Tuning a minibinder against a Chengkuizengella methyltransferase family protein

The starting design is a helical minibinder of 68 residues that rests its first two helices against the C-terminal part of its target. That target is a methylphosphotriester-DNA--protein-cysteine methyltransferase family protein from Chengkuizengella, or possibly one domain of it.

Target sequence: MMETSYWDAIINNDKSFDGVFFYAVKSTGIFCRPSCKSKIPIQKNVHIYKTAVEAERNGFRSCKRCCPTDRSWVDSSEEISNKAIFIIKQNFQDEVQLNQIAAAIAIDPYHLLRTFKKHTGKTPLEYLQEVRLTKAREALLDTNQTITEIALNHGFNSTAYFSTVFKKSTGYSPSKFRKKIFSSVN

Starting design: QSLFERFVILFVRIAREIRKTPGSPELFRELRRLLREALKSGDGDFRFILRQLRRLRRRVRAARRRAQ

Backbone model:
Amino acid sequence: MMETSYWDAIINNDKSFDGVFFYAVKSTGIFCRPSCKSKIPIQKNVHIYKTAVEAERNGFRSCKRCCPTDRSWVDSSEEISNKAIFIIKQNFQDEVQLNQIAAAIAIDPYHLLRTFKKHTGKTPLEYLQEVRLTKAREALLDTNQTITEIALNHGFNSTAYFSTVFKKSTGYSPSKFRKKIFSSVN
Amino acid sequence: QSLFERFVILFVRIAREIRKTPGSPELFRELRRLLREALKSGDGDFRFILRQLRRLRRRVRAARRRAQ
Repeated sequence: MMETSYWDAIINNDKSFDGVFFYAVKSTGIFCRPSCKSKIPIQKNVHIYKTAVEAERNGFRSCKRCCPTDRSWVDSSEEISNKAIFIIKQNFQDEVQLNQIAAAIAIDPYHLLRTFKKHTGKTPLEYLQEVRLTKAREALLDTNQTITEIALNHGFNSTAYFSTVFKKSTGYSPSKFRKKIFSSVN
Repeated sequence: QSLFERFVILFVRIAREIRKTPGSPELFRELRRLLREALKSGDGDFRFILRQLRRLRRRVRAARRRAQ
């Protein structure tokens, strides 16, 4: 049975799932990346494979449009990074450690660290903090939550630490940022 | 001074200028749209957003001249 997130990625041509899975279409005998721009298939004709090798072993050929096997070395790095980004974005509110991300992807933590930094320019934990701070900026504008509530709801262990990293990132403390934006738009 | 901080400074100035411009609800809507893009952006796109803010400021100033 196909997970709903996989089907949603196929119908939306979602590049963030490239490297998470491949889909094979029974009627064409071809397998593709989720971002492939070919015609969206009928769902019951689709098989999901975690690797291109599995798809080939089951008799499917690579799509000539998205070239899933011709870019496997580049796609492997992008695949790992995209899997890690997906996990970070789904779990940013909770404690997230490098070992947990690596375990979820079934790779060595050093391989994850090197590959992710090469692909994104950041470590996974630096990327996590950026996601948290981006979401916090939106929450400061969109909610009446206190600074303490926003910090805790965005995975920060203390309000003091949150305020320090927020100011380093934006140039403003959270409260000063909220005040400046509210007075400008209201 | 970070690019995000530069965005906020210019954003606040433009908001003030729009308030002085009669009949400008579309200018405020565009300013809010640029704010939303800036809130969602990582480091890489702030130069582009700053360029869009400068273009909006020119529109605001043109609208103010027409109102005089």

All structures and outcomes here come from computational prediction, and none has been measured.

On the binder's first helix, F4 packs against target R137, T170 and F177, while E5, V8, F11 and A15 cover target Y172, I181, S184 and V185. R19 hydrogen bonds to the target backbone at S183 and S184. On the second helix, L35 and L39 meet target L141 and its neighbours, and R36 forms a salt bridge with target D142. The backbones of L39 and S41 hydrogen bond to target R137. Throughout, residues numbered above 100 belong to the target and the rest to the binder. The starting design serves as the first lead.

Is the binder with S2D/R36N predicted to be weaker or stronger?

Result: Weaker. In the current lead, S2 sits in a loop grazing target S169 and T170, and R36 pairs with D142. The variant adds a negative charge at the first site and removes a positive one at the second. It has no reliable modelled pose, so its contacts cannot tell us which mutation matters.

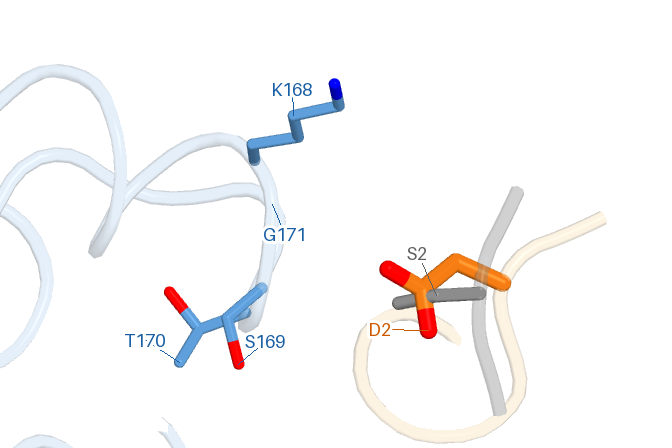
S2D, with the variant laid onto the earlier design's pose near target K168, S169, T170 and G171; the old side chain is gray, the new one orange and the target's residues blue. Each close-up shows one of several predicted models, with close polar atoms joined by dashes; only those that persist from model to model count as bonds in the text.

Would R19K/F46L tighten or loosen the predicted grip on the target?

Result: Tighten it. K19 keeps the hydrogen bond to the backbone of target S183 but gives up arginine's contacts with S184. Position 46, on the third helix, has no lasting target contact as either residue. Elsewhere, S2 gains a hydrogen bond to the S169 backbone, L35 slips off L141, and binder D43 is no longer close to the like charge of target E130. The new bond and the relieved repulsion may help, though neither mutation can be credited alone. This variant becomes the current lead.

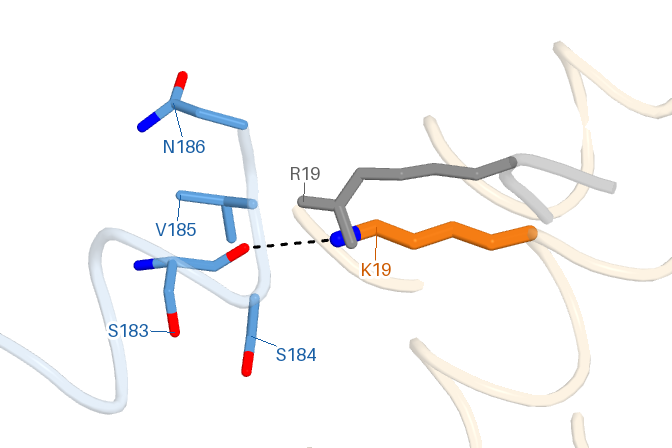
R19K beside target S183, S184, V185 and N186.

What is the net effect on predicted binding when the current lead takes on K40R?

Result: Essentially none. K40, on the second helix, only brushes target T134, R137 and E138. Arginine packs against E138 and forms a salt bridge with it, but such a pair at the rim may gain little over contact with water. The lead keeps K40.

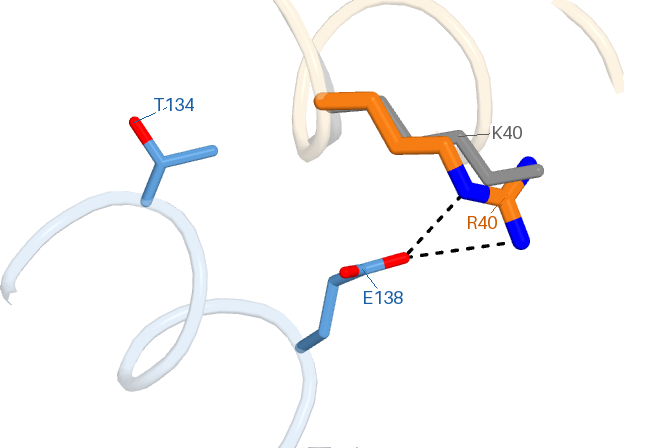
K40R near target T134 and E138.

Suppose we introduce S2P/F28R. What happens to predicted binding?

Result: It increases. P2 trades serine's hydrogen bond for packing against target S169. On the second helix, R28 loses the contact that phenylalanine made with V185 and finds no steady replacement. Proline's rigid ring might settle the binder's N-terminus, but the contacts do not clearly explain the gain, and the mutations are not separated. Both enter the current lead.

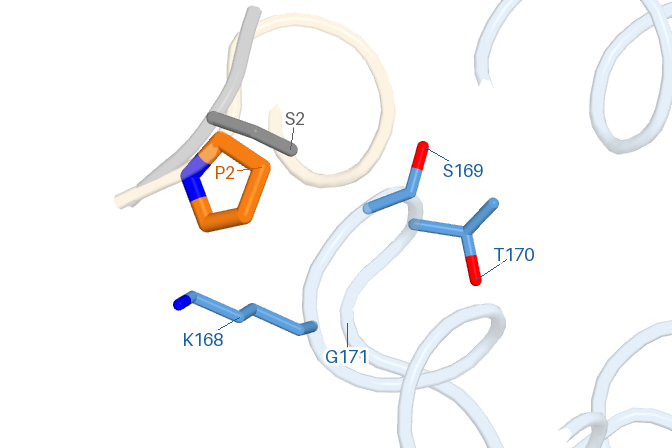
S2P beside target K168, S169, T170 and G171.

Weaker or stronger in the model: the binder with F4M?

Result: Much stronger. Methionine packs against the same target residues as phenylalanine: R137, T170 and F177. P2 now also reaches T170, while L39 stops packing on R137 but keeps its backbone hydrogen bond. With the partners of position 4 unchanged, the likely explanation is shape, since a flexible, nonpolar chain can adapt to a space where a rigid ring fits less well. F4M is carried forward.

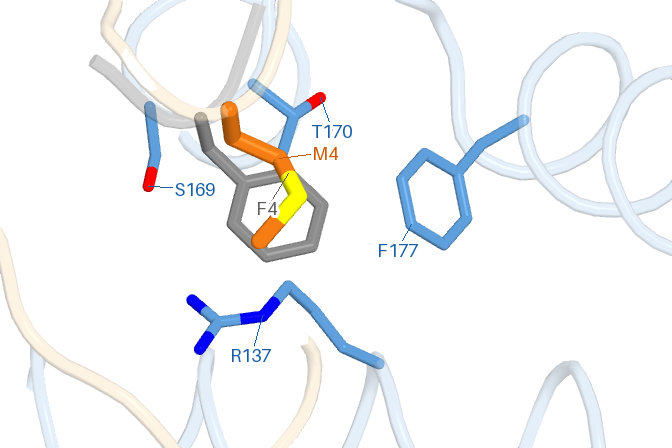
F4M among target R137, S169, T170 and F177.

Would R36T/S41Y be expected to tighten or loosen the grip?

Result: Loosen it greatly. T36 no longer pairs with target D142. In the loop after the second helix, Y41 loses the backbone hydrogen bond to R137 and hardly meets that residue. A bulky ring may unsettle this loop, and threonine is a poor helix former, so either could contribute. The current lead stands.

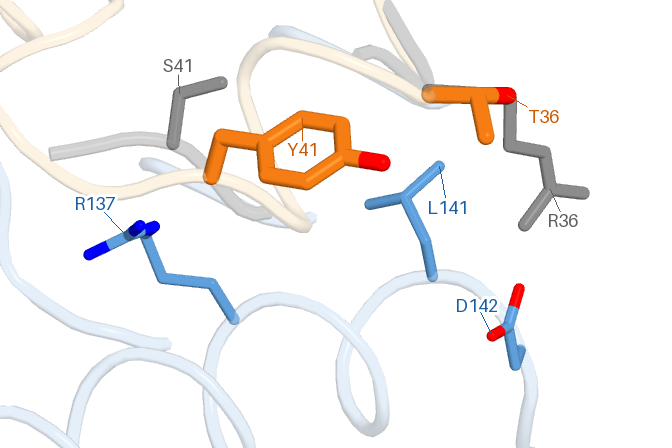
S41Y and R36T near target R137, L141 and D142.

What net effect does L35Y/A38D have on computed binding?

Result: A large net loss. L35, which in the current lead is back against target L141 as well as I181, becomes a tyrosine that also reaches F177 and V185. Its second-helix neighbour A38 only skims R137, whereas D38 forms a salt bridge with it. However, the binder shifts: P2 leaves S169 and T170, M4 leaves T170, and E5 and V8 pack there instead. The added bulk or charge may push the binder out of a better fit, so extra contacts need not mean improvement. Neither mutation is kept.

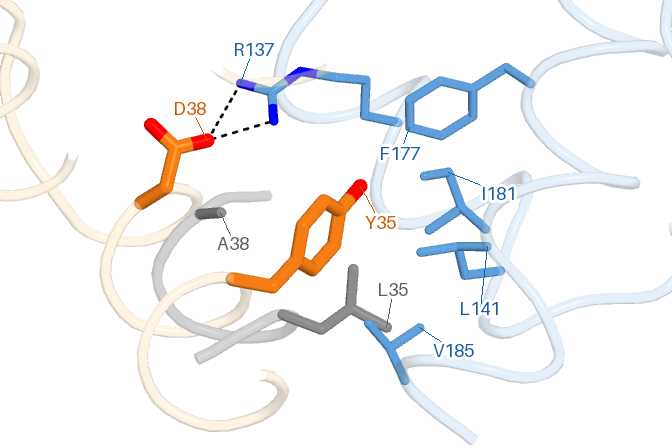
L35Y and A38D near target R137, L141, F177, I181 and V185.

If we make P2S/L39Q, what happens to binding in the prediction?

Result: It falls sharply, and no dependable pose emerges. In the current lead, P2 rests on target S169 and T170, while L39 covers L141 and F177 and bonds to R137 through its backbone. Earlier leads docked with serine at position 2, so suspicion falls on placing a polar glutamine against a hydrophobic patch, although L39Q is not tested alone. The lead is unchanged.

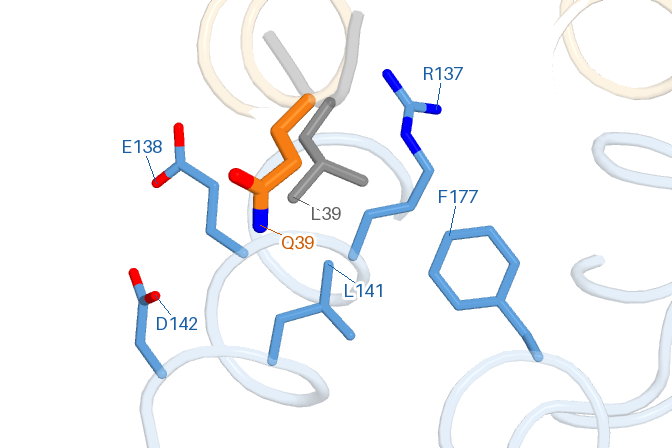
L39Q near target R137, E138, L141, D142 and F177.

Is K40R predicted to be weaker or stronger now that the current lead carries P2, M4 and R28?

Result: Neither. This time arginine, like lysine, makes only glancing contact with target T134, R137 and E138. The salt bridge seen earlier does not recur, which suggests it is marginal. K40 stays.

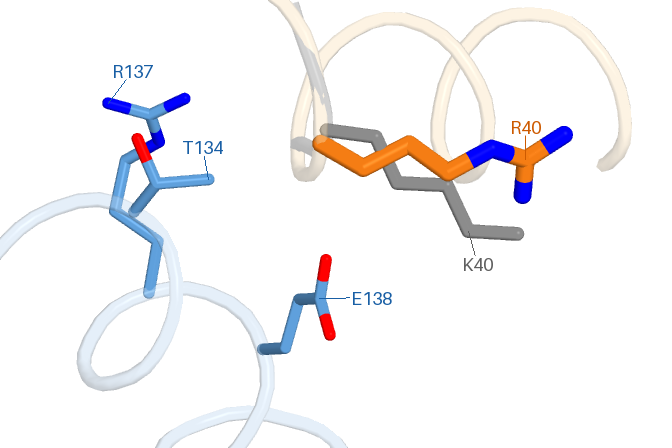
K40R beside target T134, R137 and E138.

Would I9Q/R36A tighten or loosen the modelled grip?

Result: Neither, likely. Position 9, on the first helix, lies at the fringe of target Y172 with either side chain. A36 gives up the salt bridge to D142 at no apparent cost, unless I9Q compensates. Losing that bridge is therefore unlikely to explain by itself the poorer variants containing R36N and R36T. The current lead remains.

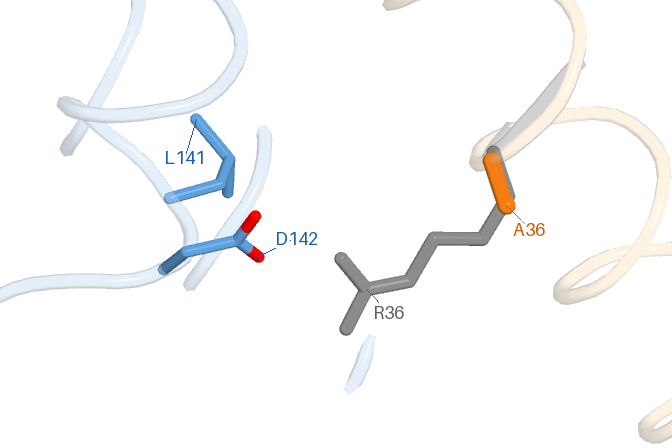
R36A near target L141 and D142.

What is the net effect of S41A on expected binding?

Result: No clear effect. Alanine preserves the hydrogen bond to target R137, which uses the binder's backbone and needs no serine hydroxyl. L39 also regains its packing on R137. Set beside the tyrosine variant, this suggests that small size matters more here than polarity. The lead retains S41.

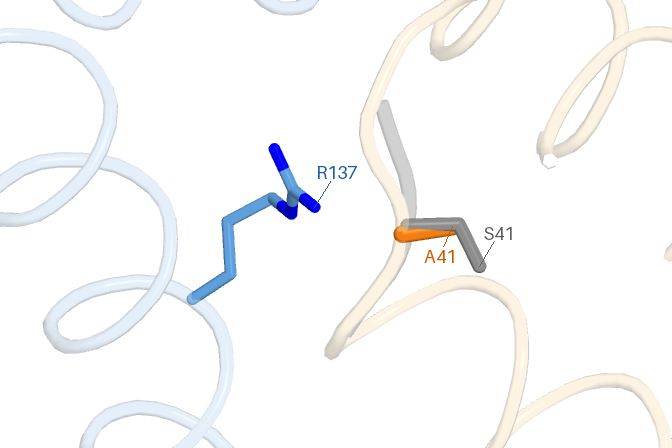
S41A beside target R137.

Say we introduce K19Y/K40D. How does predicted binding respond?

Result: It decreases steeply. Y19 loses lysine's hydrogen bond to the target S183 backbone and merely grazes N186. D40 puts a negative charge close to target E138, where lysine made light contact. A lost bond and a new repulsion are both plausible causes, and the variant is dropped.

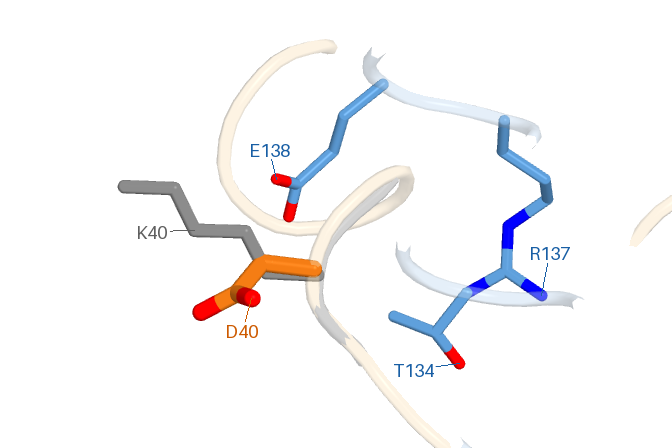
K40D near target T134, R137 and E138.

Does the binder with R36K come out weaker or stronger in the prediction?

Result: Neither. Lysine forms the salt bridge with target D142 just as arginine does, so these two long, positive side chains appear interchangeable here. The current lead keeps R36.

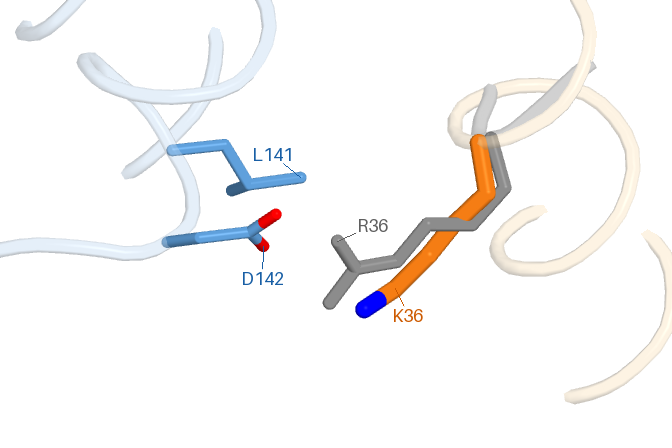
R36K near target L141 and D142.

Would M4Q tighten or loosen the computed grip?

Result: Loosen it greatly. Glutamine still packs on target R137 and T170 but loses F177. It resembles methionine in length and flexibility, so the loss points to its polar amide being a poor partner for that aromatic ring. M4 is retained.

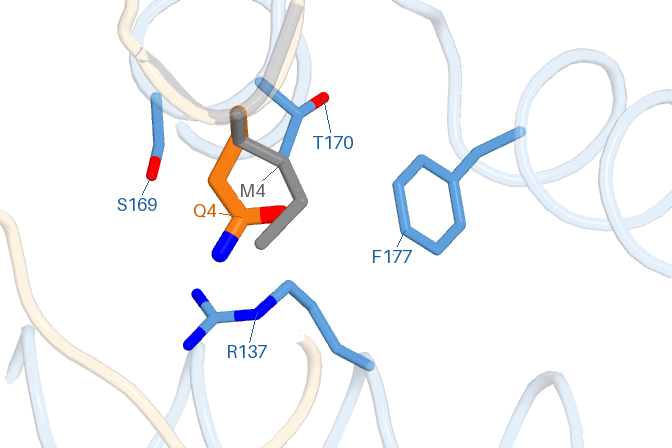
M4Q among target R137, S169, T170 and F177.

What is the net effect on predicted binding of E5G/F11Y?

Result: A net loss. G5 keeps the backbone-to-backbone hydrogen bond that E5 makes with target T170 in the current lead, but loses the packing on G171 and Y172. Y11 stays on S184 but leaves I181, and P2 picks up G171. Glycine may loosen the first helix, and tyrosine's hydroxyl may suit the nonpolar I181 poorly, though their shares are unknown. The lead stands.

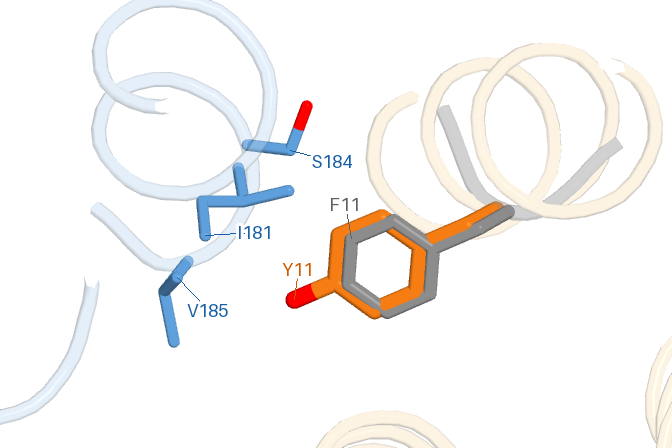
F11Y near target I181, S184 and V185.

The best design overall carries S2P/F4M/R19K/F28R/F46L. It has a confidently modelled interface and is predicted to bind far better than the starting design.

Final design: QPLMERFVILFVRIAREIKKTPGSPELRRELRRLLREALKSGDGDLRFILRQLRRLRRRVRAARRRAQ

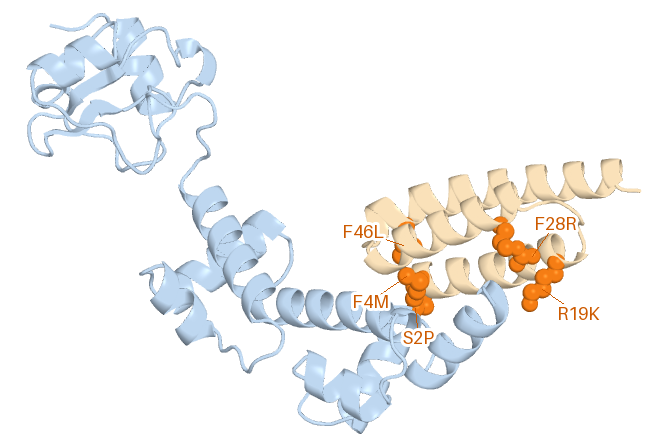
The whole final complex, with the target pale blue, the binder pale orange and the side chains that differ from the start as orange spheres.

For this target, the predictions favor nonpolar side chains of modest size against L141, F177 and I181. The clearest preference is at binder position 4, where methionine does far better than phenylalanine or glutamine. Paired mutations give less direct support to leucines at 35 and 39, phenylalanine at 11, and a side chain such as glutamate at 5 to lie across target G171 and Y172. Binder V8 and A15 add packing but were never varied.

Around this core, the favored design places P2 against target S169 and T170 and makes hydrogen bonds that involve backbone atoms: binder E5 to T170, K19 to S183, R32 to V185, and L39 and S41 to R137. Serine or alanine suits position 41. Salt bridges to target E138 and D142 appear optional. The predictions argue against a polar residue at 4 and, more tentatively, against one at 39, glycine at 5, tyrosine at 11, 19, 35 or 41, and aspartate at 2, 38 or 40.